Reading side-chain swaps in a nanobody designed against a VOC family protein

The target is a VOC family protein from Gammaproteobacteria, possibly a single domain of it: MKAGIHYAFHHFGIPLQDGTPEGSFSEKAGMYTADNPGKFRVQWHRFTHDSPLHPLLKTVPHVAFKVNSLSAAIEGEEIILGPYEPIDGYRVAVINDAGVPIELIENDIVR

The starting nanobody, numbered sequentially like the target: QVQLQESGGGLVQAGGSLRLSCAASGTIFTLDEMGWYRQAPGKEREFVATIDNDRFTDYADSVKGRFTISRDNAKNTVYLQMNSLKPEDTAVYYCAVINLWSSLGASLTIYWGQGTQVTVSS

A model of the two together, with the target as the first chain:
């Protein structure tokens, strides 16, 4: 764990292979996302056959963390998605940590 | 898609309390962050508090210990309990929702309310 970087658990993302796509659709990612309406922090993802996402994201559950600095958190890591900034002040990347996709989120919109 | 309506603002003496409410209509996900921001005359809009559910809350240092954010997911409503109010808390308070339904795909949208005035007299 890098010094000075804070990691706070955010959610799990679970890829599903079967069933009807539900929730919101990201055309860029070829991905549907459904939220868990219950108490557990889980998102469910289904993918179009032509989704450009890295295979790990489509087959392995990912764990997401909020971080105090995305640039520091991704330094030296194997990046499999991003970094990108969908809106000013919100930055996202996904790294491969020994076969586990780790989503890293820096949200400066709040600050 | 998401519309926000604040209420509960008003005029209050220093040391007093107010409770702001913000009712959201439309699709709100449990992982969506809801929050409060404020803007005093002649100043930039500043962060006050956020909540993604009852577990993940954050506060500006200037309000920590005096303000409490809470959320009623059944009503899609976020609250801000403001205690020990100071003249420096005078501002228009805005409710916000950050829609996080597709974080991997980065389909994010921020929805803002119209604001509610809070005035704290000395």
């Amino acid at each position: 764990m890098k010094a000075g970087i804070h990691y706070a658990f955010h959610h799990f993302g679970i890829p599903l292979q079967d069933g009807t796509p539900e929730g919101s659709f990201s055309e860029k990612a070829g991905m549907y996302t459904a939220d868990n309406p219950g108490k557990f922090r889980v998102q469910w993802h289904r993918f179009t056959h032509d989704s450009p996402l890295h295979p790990l994201l489509k087959t392995v559950p990912h764990v997401a963390f909020k971080v105090n600095s995305l640039s520091a958190a991704i330094e030296g890591e194997e990046i499999i998605l991003g970094p990108y900034e969908p809106i000013d002040g919100y930055r996202v990347a996904v790294i491969n940590d020994a076969g586990v996709p780790i989503e890293l989120i820096e949200n400066d919109i709040v600050r | 898609q998401v519309q926000l309506q604040e209420s509960g603002g008003g005029l209050v003496q220093a040391g007093g309390s107010l409770r702001l409410s913000c009712a959201a209509s439309g699709t709100i996900f449990t992982l969506d962050e809801m929050g409060w921001y404020r803007q005093a005359p002649g100043k930039e809009r500043e962060f006050v508090a956020t909540i993604d559910n009852d577990r993940f809350t954050d506060y500006a240092d200037s309000v920590k210990g005096r303000f409490t954010i809470s959320r009623d997911n059944a009503k899609n409503t976020v609250y801000l309990q403001m205690n020990s109010l100071k003249p420096e808390d005078t501002a228009v308070y805005y409710c916000a929702v950050i829609n996080l339904w597709s974080s991997l795909g980065a389909s994010l949208t921020i929805y803002w309310g119209q604001g509610t005035q809070v005035t704290v007299s000395s």

All structures and binding effects described here are predicted by computer, and none is measured.

How does L31P+R55S+G105R+I110D, touching all three of the nanobody's CDR loops, compare with the start? It ranks lower, so the start remains the parent sequence, the one each step builds on. Neither has a reliably modelled binding position, so contacts cannot explain the difference.

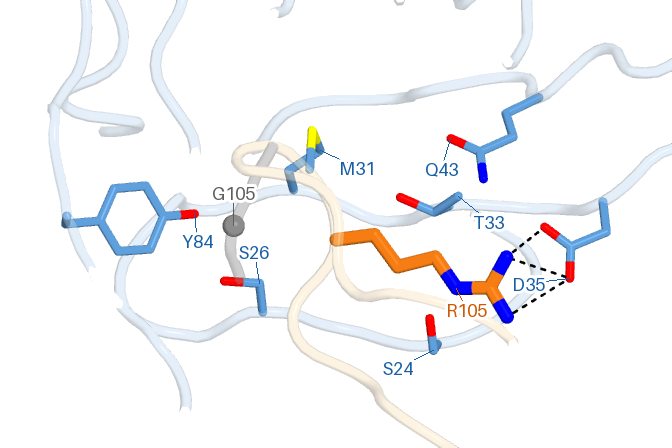
G105R near target Ser26, Met31 and Tyr84, with the old side chain gray, the new one orange and target residues blue. The close-ups each come from a single predicted structure, whose polar contacts are dashed; a bond that most other predictions lack is treated as absent in the text.

What does T30I do in CDR1? It ranks about level and is not kept. Trading a hydroxyl for more hydrocarbon still leaves the nanobody's placement uncertain.

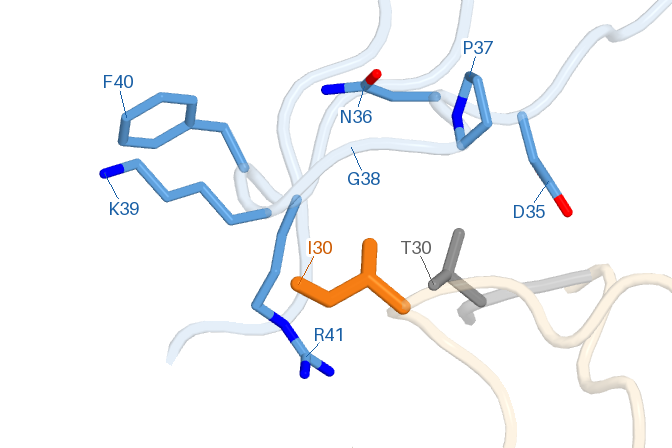
T30I near target Asp35, Lys39 and Arg41.

Where does F29R+T30K+N53R+F56W land? It ranks higher and becomes the parent sequence. A definite complex appears: binder Lys30 hydrogen-bonds to the backbone of target Gly38 and lies against target Lys39 and Arg41. Binder Arg29 only grazes target Asp35, and in CDR2, Trp56 grazes target Phe9 while Arg53 finds no lasting partner. Lys30 looks the most engaged, but no swap is isolated.

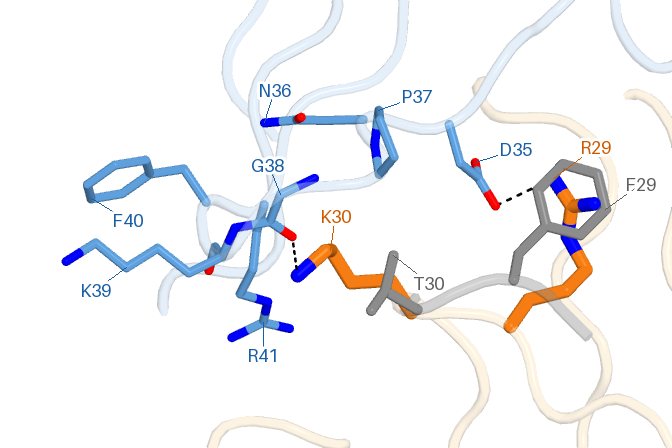
T30K and F29R beside the target stretch from Asp35 to Arg41.

How does I98P+L100F fare in CDR3? It scores below the parent sequence and is dropped. Binder Ile98 and Leu100 both rested on target Tyr90, with Ile98 also meeting target Ile109, and now the complex is no longer well defined. Proline may distort the loop, or the phenyl ring may fit poorly.

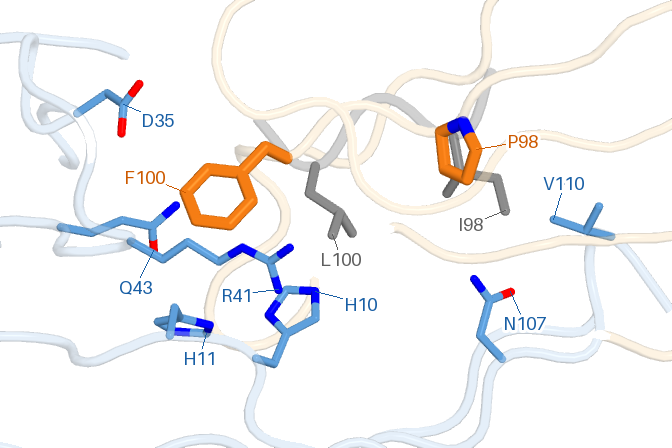
L100F and I98P with target His10, His11, Gln43 and Asn107.

What follows from G105S in CDR3? The ranking hardly moves, and glycine stays. Both residues merely brush the target around Tyr84 and Pro86. Elsewhere, contacts with target Val110 appear while binder Leu31 loses some of its own. A small side chain seems tolerated here.

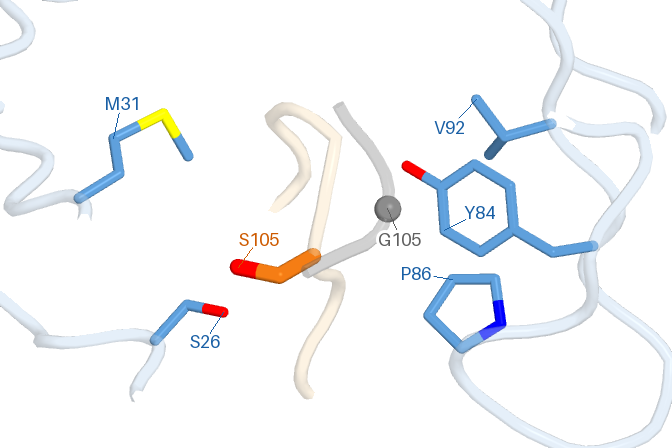
G105S near target Ser26, Met31, Tyr84 and Pro86.

What about R29L+E33D+G105L+L108S? This step ranks lower, with no dependable placement, and is discarded. In the parent sequence, binder Glu33 forms a salt bridge with target Lys66, and binder Leu108 covers target Pro86, Ile87 and Tyr90. The shorter aspartate may not reach, and serine offers little hydrophobic surface, though the other swaps could also matter.

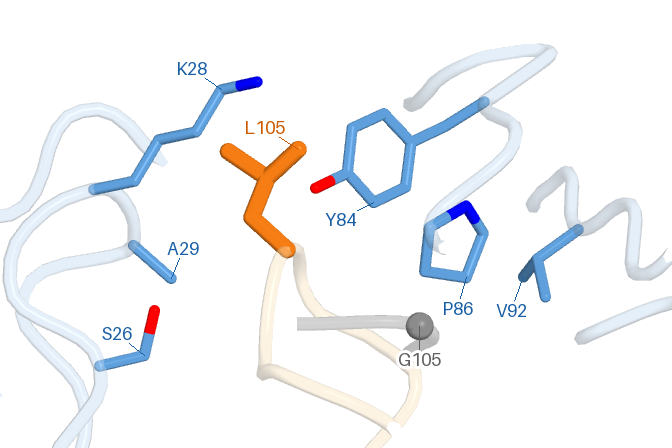
G105L, laid onto the earlier design's pose, near target Ser26, Tyr84 and Pro86.

How does CDR3 respond to L104I+S107L+L108I? The variant scores above the parent sequence and replaces it. Binder Ile104 keeps target Met31 and His62, gives up Leu57, and adds Leu53, Leu81 and Val94. Its backbone hydrogen bond moves from target Glu103 to Tyr84. Binder Leu107 lies on target Ser24 and Ser26, where serine had no steady partner, and Ile108 keeps leucine's contacts. Fuller packing probably helps, but the credit cannot be divided.

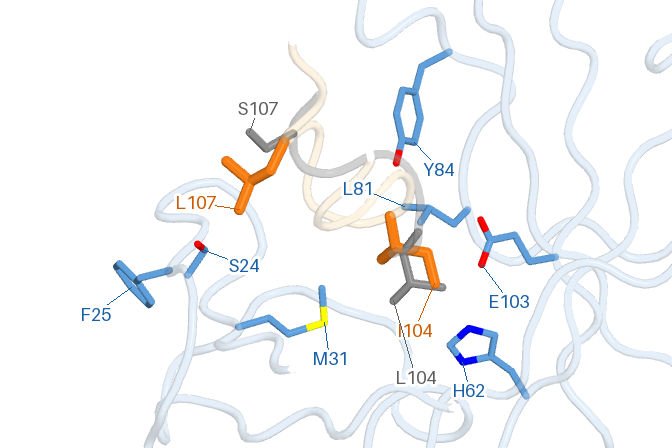
L104I and S107L among target Ser24, Met31, His62, Leu81 and Tyr84.

What comes of L31P+A106P? It ranks far lower and is set aside. Binder Leu31 had nestled against target His11, Arg41 and Gln43, and binder Ala106 against target Pro86, but the variant has no clear binding position. Proline restricts the backbone and removes its amide hydrogen, which could upset either loop.

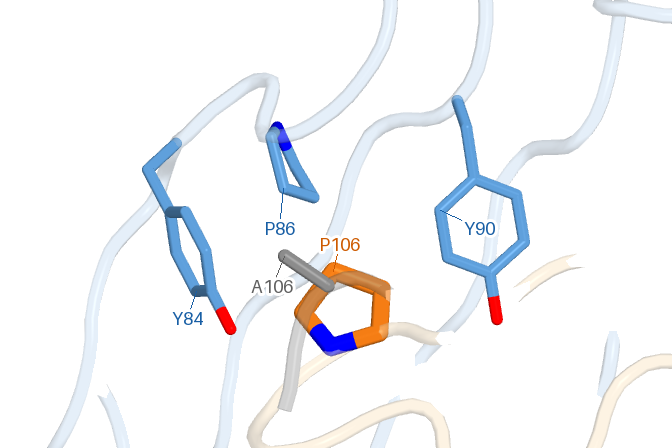
A106P near target Tyr84, Pro86 and Tyr90.

Where does W101I in CDR3 rank? Higher, and it is carried forward. The binder's backbone hydrogen bond to target Gln43 survives, while the tryptophan's contact with target Ser24 goes. Binder Lys30 and Leu31 gain packing, although Ile104 loses some. The smaller side chain may let the nanobody settle more comfortably.

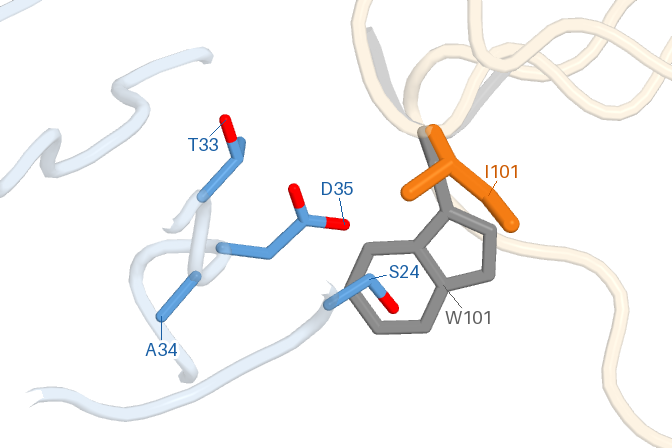
W101I near target Ser24, Thr33 and Asp35.

How does R29K+L107H+I108M compare? It scores below the parent sequence, which stands. Binder Arg29 now has a salt bridge with target Asp35, which lysine only skims despite carrying the same charge. Binder His107 loses leucine's snug fit on target Ser24 and Ser26, while Met108 keeps isoleucine's partners. The first two swaps are therefore the likelier causes.

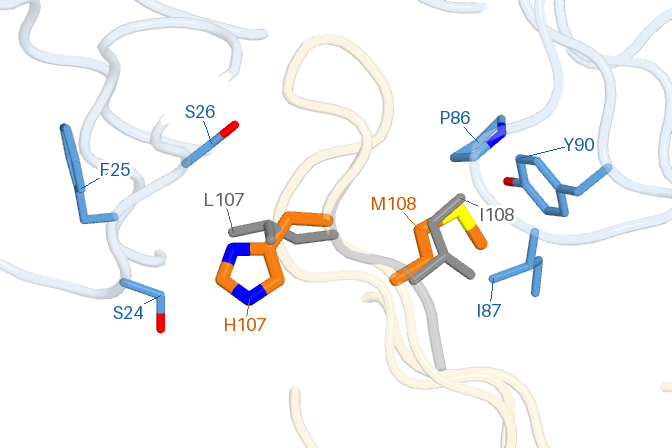
I108M and L107H with target Ser24, Ser26, Pro86, Ile87 and Tyr90.

What is the effect of K30I+I101T? The pair ranks higher and is adopted. Binder Ile30 gives up lysine's hydrogen bonds to the backbone of target Asn36, Gly38 and Phe40, but leans on target Asp35 and Arg41 and keeps the backbone bond to Arg41. Binder Thr101 still holds target Gln43 through its backbone. Less positive charge beside target Lys39 and Arg41 may help, as may a smaller residue at 101. T30I alone made little difference, but in a design with no defined complex.

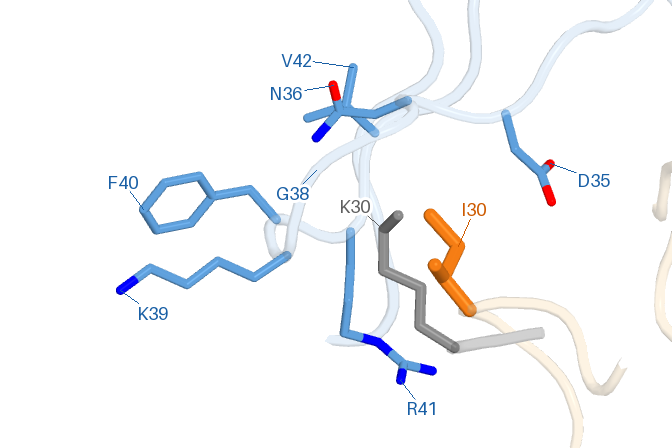
K30I beside target Asp35, Lys39, Phe40 and Arg41.

How does D58N+T101I+S103I turn out? It scores far below the parent sequence and is rejected. In CDR2, binder Asn58 loses aspartate's salt bridge with target Arg111. Binder Ile103 meets target Val92 and Ile105 but forfeits serine's hydrogen bonds to target Glu103 and Tyr84, while Ile101 keeps the bond to target Gln43. The new hydrophobic contacts apparently do not repay the polar losses.

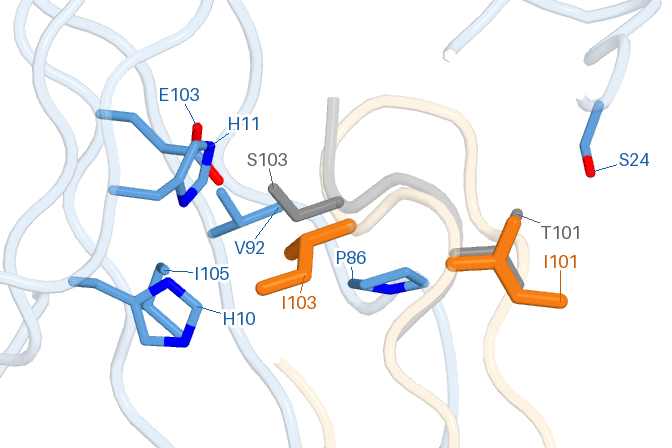
S103I and T101I with target Ser24, Val92, Glu103 and Ile105.

What does L31N+T50Y+R53F+I110Y bring? A far lower rank, so the parent sequence holds. Binder Asn31 hydrogen-bonds to target Arg41 but loses leucine's packing there and on target His11 and Gln43. Binder Phe53 cannot make arginine's bond to the backbone of target Lys39. Binder Tyr50 bonds to target Lys66, and Tyr110 trades target Ile109 for a bond to the target's Asp88 backbone. New hydrogen bonds alone do not ensure better predicted binding.

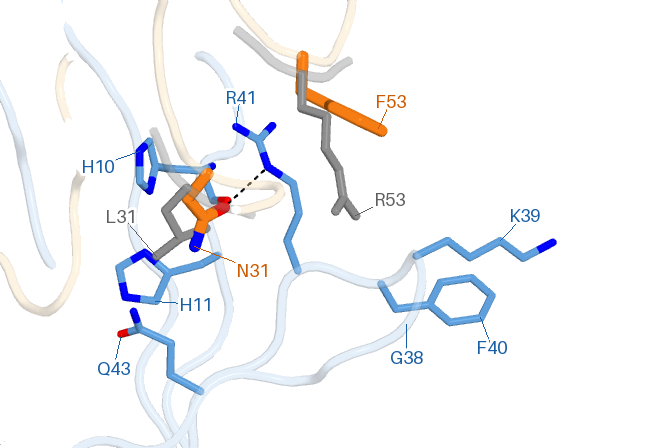
L31N and R53F near target His10, His11, Lys39, Arg41 and Gln43.

Where does W56Y+T101W fall? It ranks far lower and is not retained. Neither aromatic residue at binder position 56 holds steady contact with the target. Binder Trp101 touches target Ser24 again, while binder Ile30 loses target Asp35 and Ile104 changes partners. Since removing this tryptophan helped earlier, its bulk is the likelier culprit.

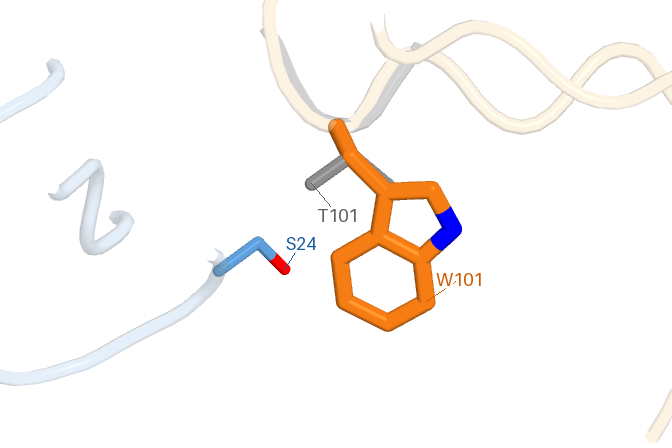
T101W beside target Ser24.

What does D58N do by itself? It scores below the parent sequence, so aspartate stays. The salt bridge to target Arg111 disappears, and binder framework residue Tyr37 slips off target Val110. Asparagine is similar in size, so the missing charge probably explains the drop. The larger fall with D58N+T101I+S103I suggests that those companion swaps carry a cost of their own.

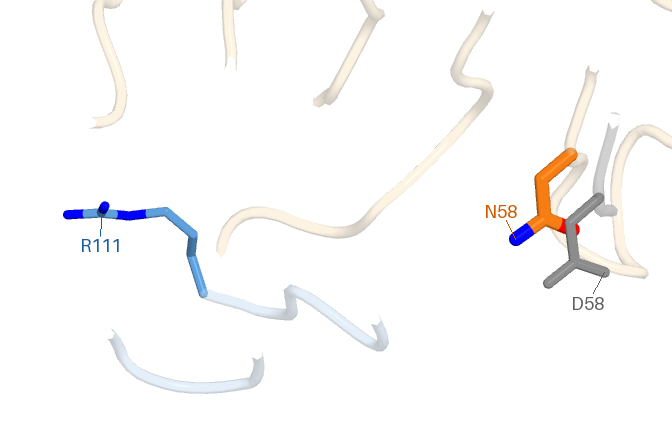
D58N beside target Arg111.

And D58N+G105A+A106G? This ranks lower and is left behind. The bridge to target Arg111 is again absent. Binder Ala105 lacks glycine's backbone hydrogen bond to target Ser26, while Gly106 exchanges packing on target Pro86 for a backbone bond to target Tyr84. Because D58N alone also ranks lower, the CDR3 swaps cannot be clearly blamed.

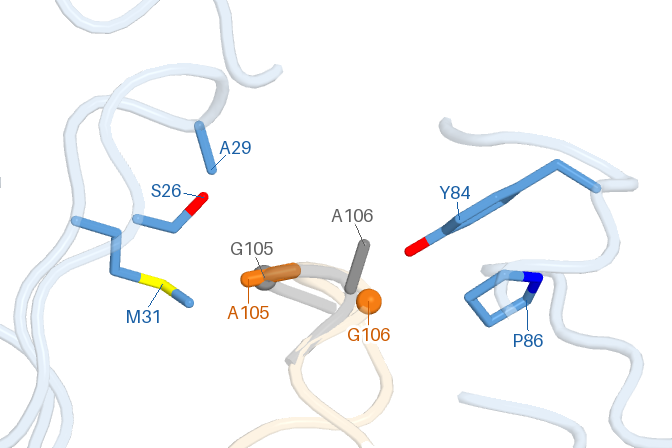
G105A and A106G near target Ser26, Met31, Tyr84 and Pro86.

How does I104F+I108Y do in CDR3? It scores far below the parent sequence and is dropped. Binder Phe104 reaches further, to target Leu53, Leu57 and Val94, while Tyr108 bonds to the backbone of target Pro86 but loses target Tyr90. The nanobody shifts, and its Ile30, Leu31 and Glu33 all lose contacts. The rings may fit locally at the expense of CDR1.

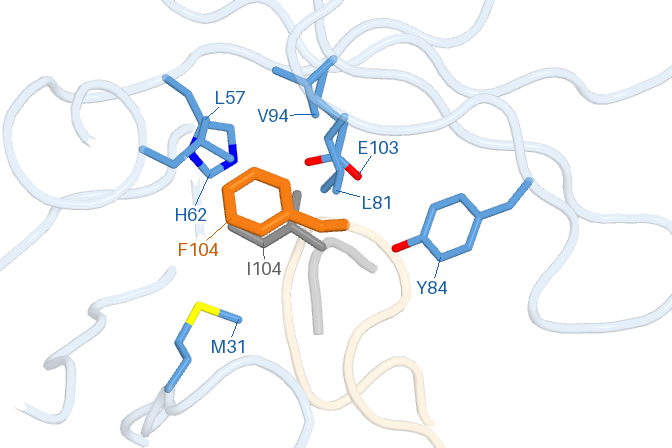
I104F among target Met31, Leu57, His62, Leu81 and Val94.

What results from W56M+D58Y+A106F+I108F? It ranks lower and is not taken up. Binder Tyr58 loses the bridge to target Arg111, and Met56 has no steady partner. Binder Phe106 leaves target Pro86 for Lys28 and Tyr84, while Phe108 keeps isoleucine's contacts. The lost charge could be enough to explain this, as with D58N.

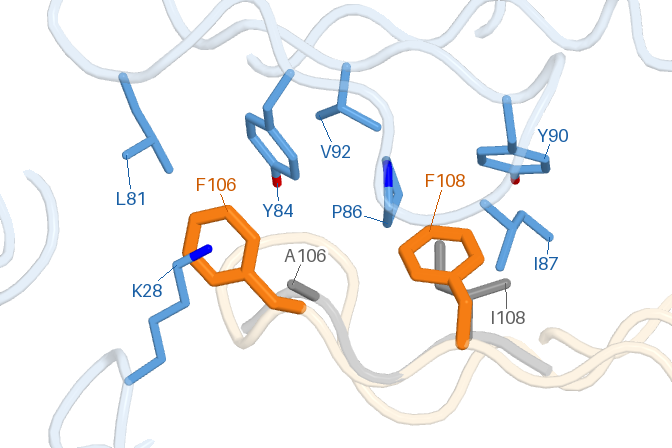
I108F and A106F with target Lys28, Tyr84, Pro86, Ile87 and Tyr90.

The best design overall comes from the K30I+I101T step. It ranks far higher than the start, has a confidently predicted interface, and carries F29R+T30I+N53R+F56W+W101T+L104I+S107L+L108I.

Its sequence is: QVQLQESGGGLVQAGGSLRLSCAASGTIRILDEMGWYRQAPGKEREFVATIDRDRWTDYADSVKGRFTISRDNAKNTVYLQMNSLKPEDTAVYYCAVINLTSSIGALITIYWGQGTQVTVSS

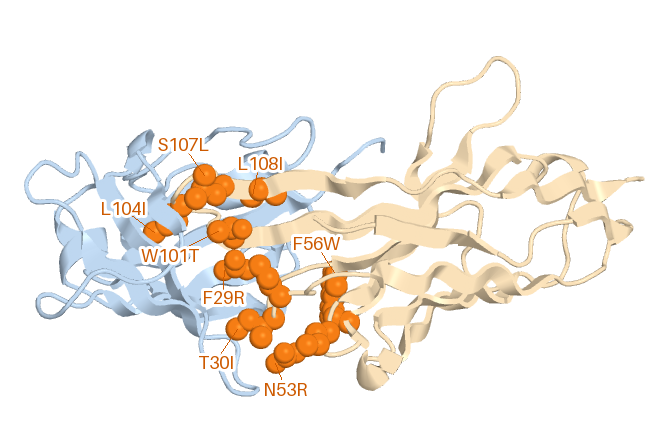
The whole final complex, with the target pale blue, the binder pale orange and side chains that differ from the start as orange spheres.

For this target, the predictions favor compact hydrophobic side chains in CDR3: Ile104 among target Met31, His45, His62 and Leu81, Leu107 on target Ser26, and Ile98, Leu100, Ile108 and Ile110 across the patch formed by target Pro86, Ile87, Tyr90 and Ile109. They also favor small residues in that loop, with Thr101 and Gly105 bonding through their backbones to target Gln43 and Ser26, and Ser103 bonding to target Glu103.

In CDR1, the preferred Ile30 and Leu31 rest against target Arg41 and its neighbors. Complementary charges complete the modelled interface, with binder Arg29 facing target Asp35, and binder Glu33, Asp54 and Asp58 facing target Lys66, Arg41 and Arg111, respectively. Binder Arg53 holds the backbone of target Lys39, and framework Tyr37 and Phe47 meet target Ile109 to Arg111.

The predictions argue most directly against tryptophan at binder position 101 and against removing the charge at 58. Less certainly, because these swaps came in groups, they disfavor prolines at 31, 98 and 106, a hydrophobic residue at 103, and the pairing of aromatic rings at 104 and 108.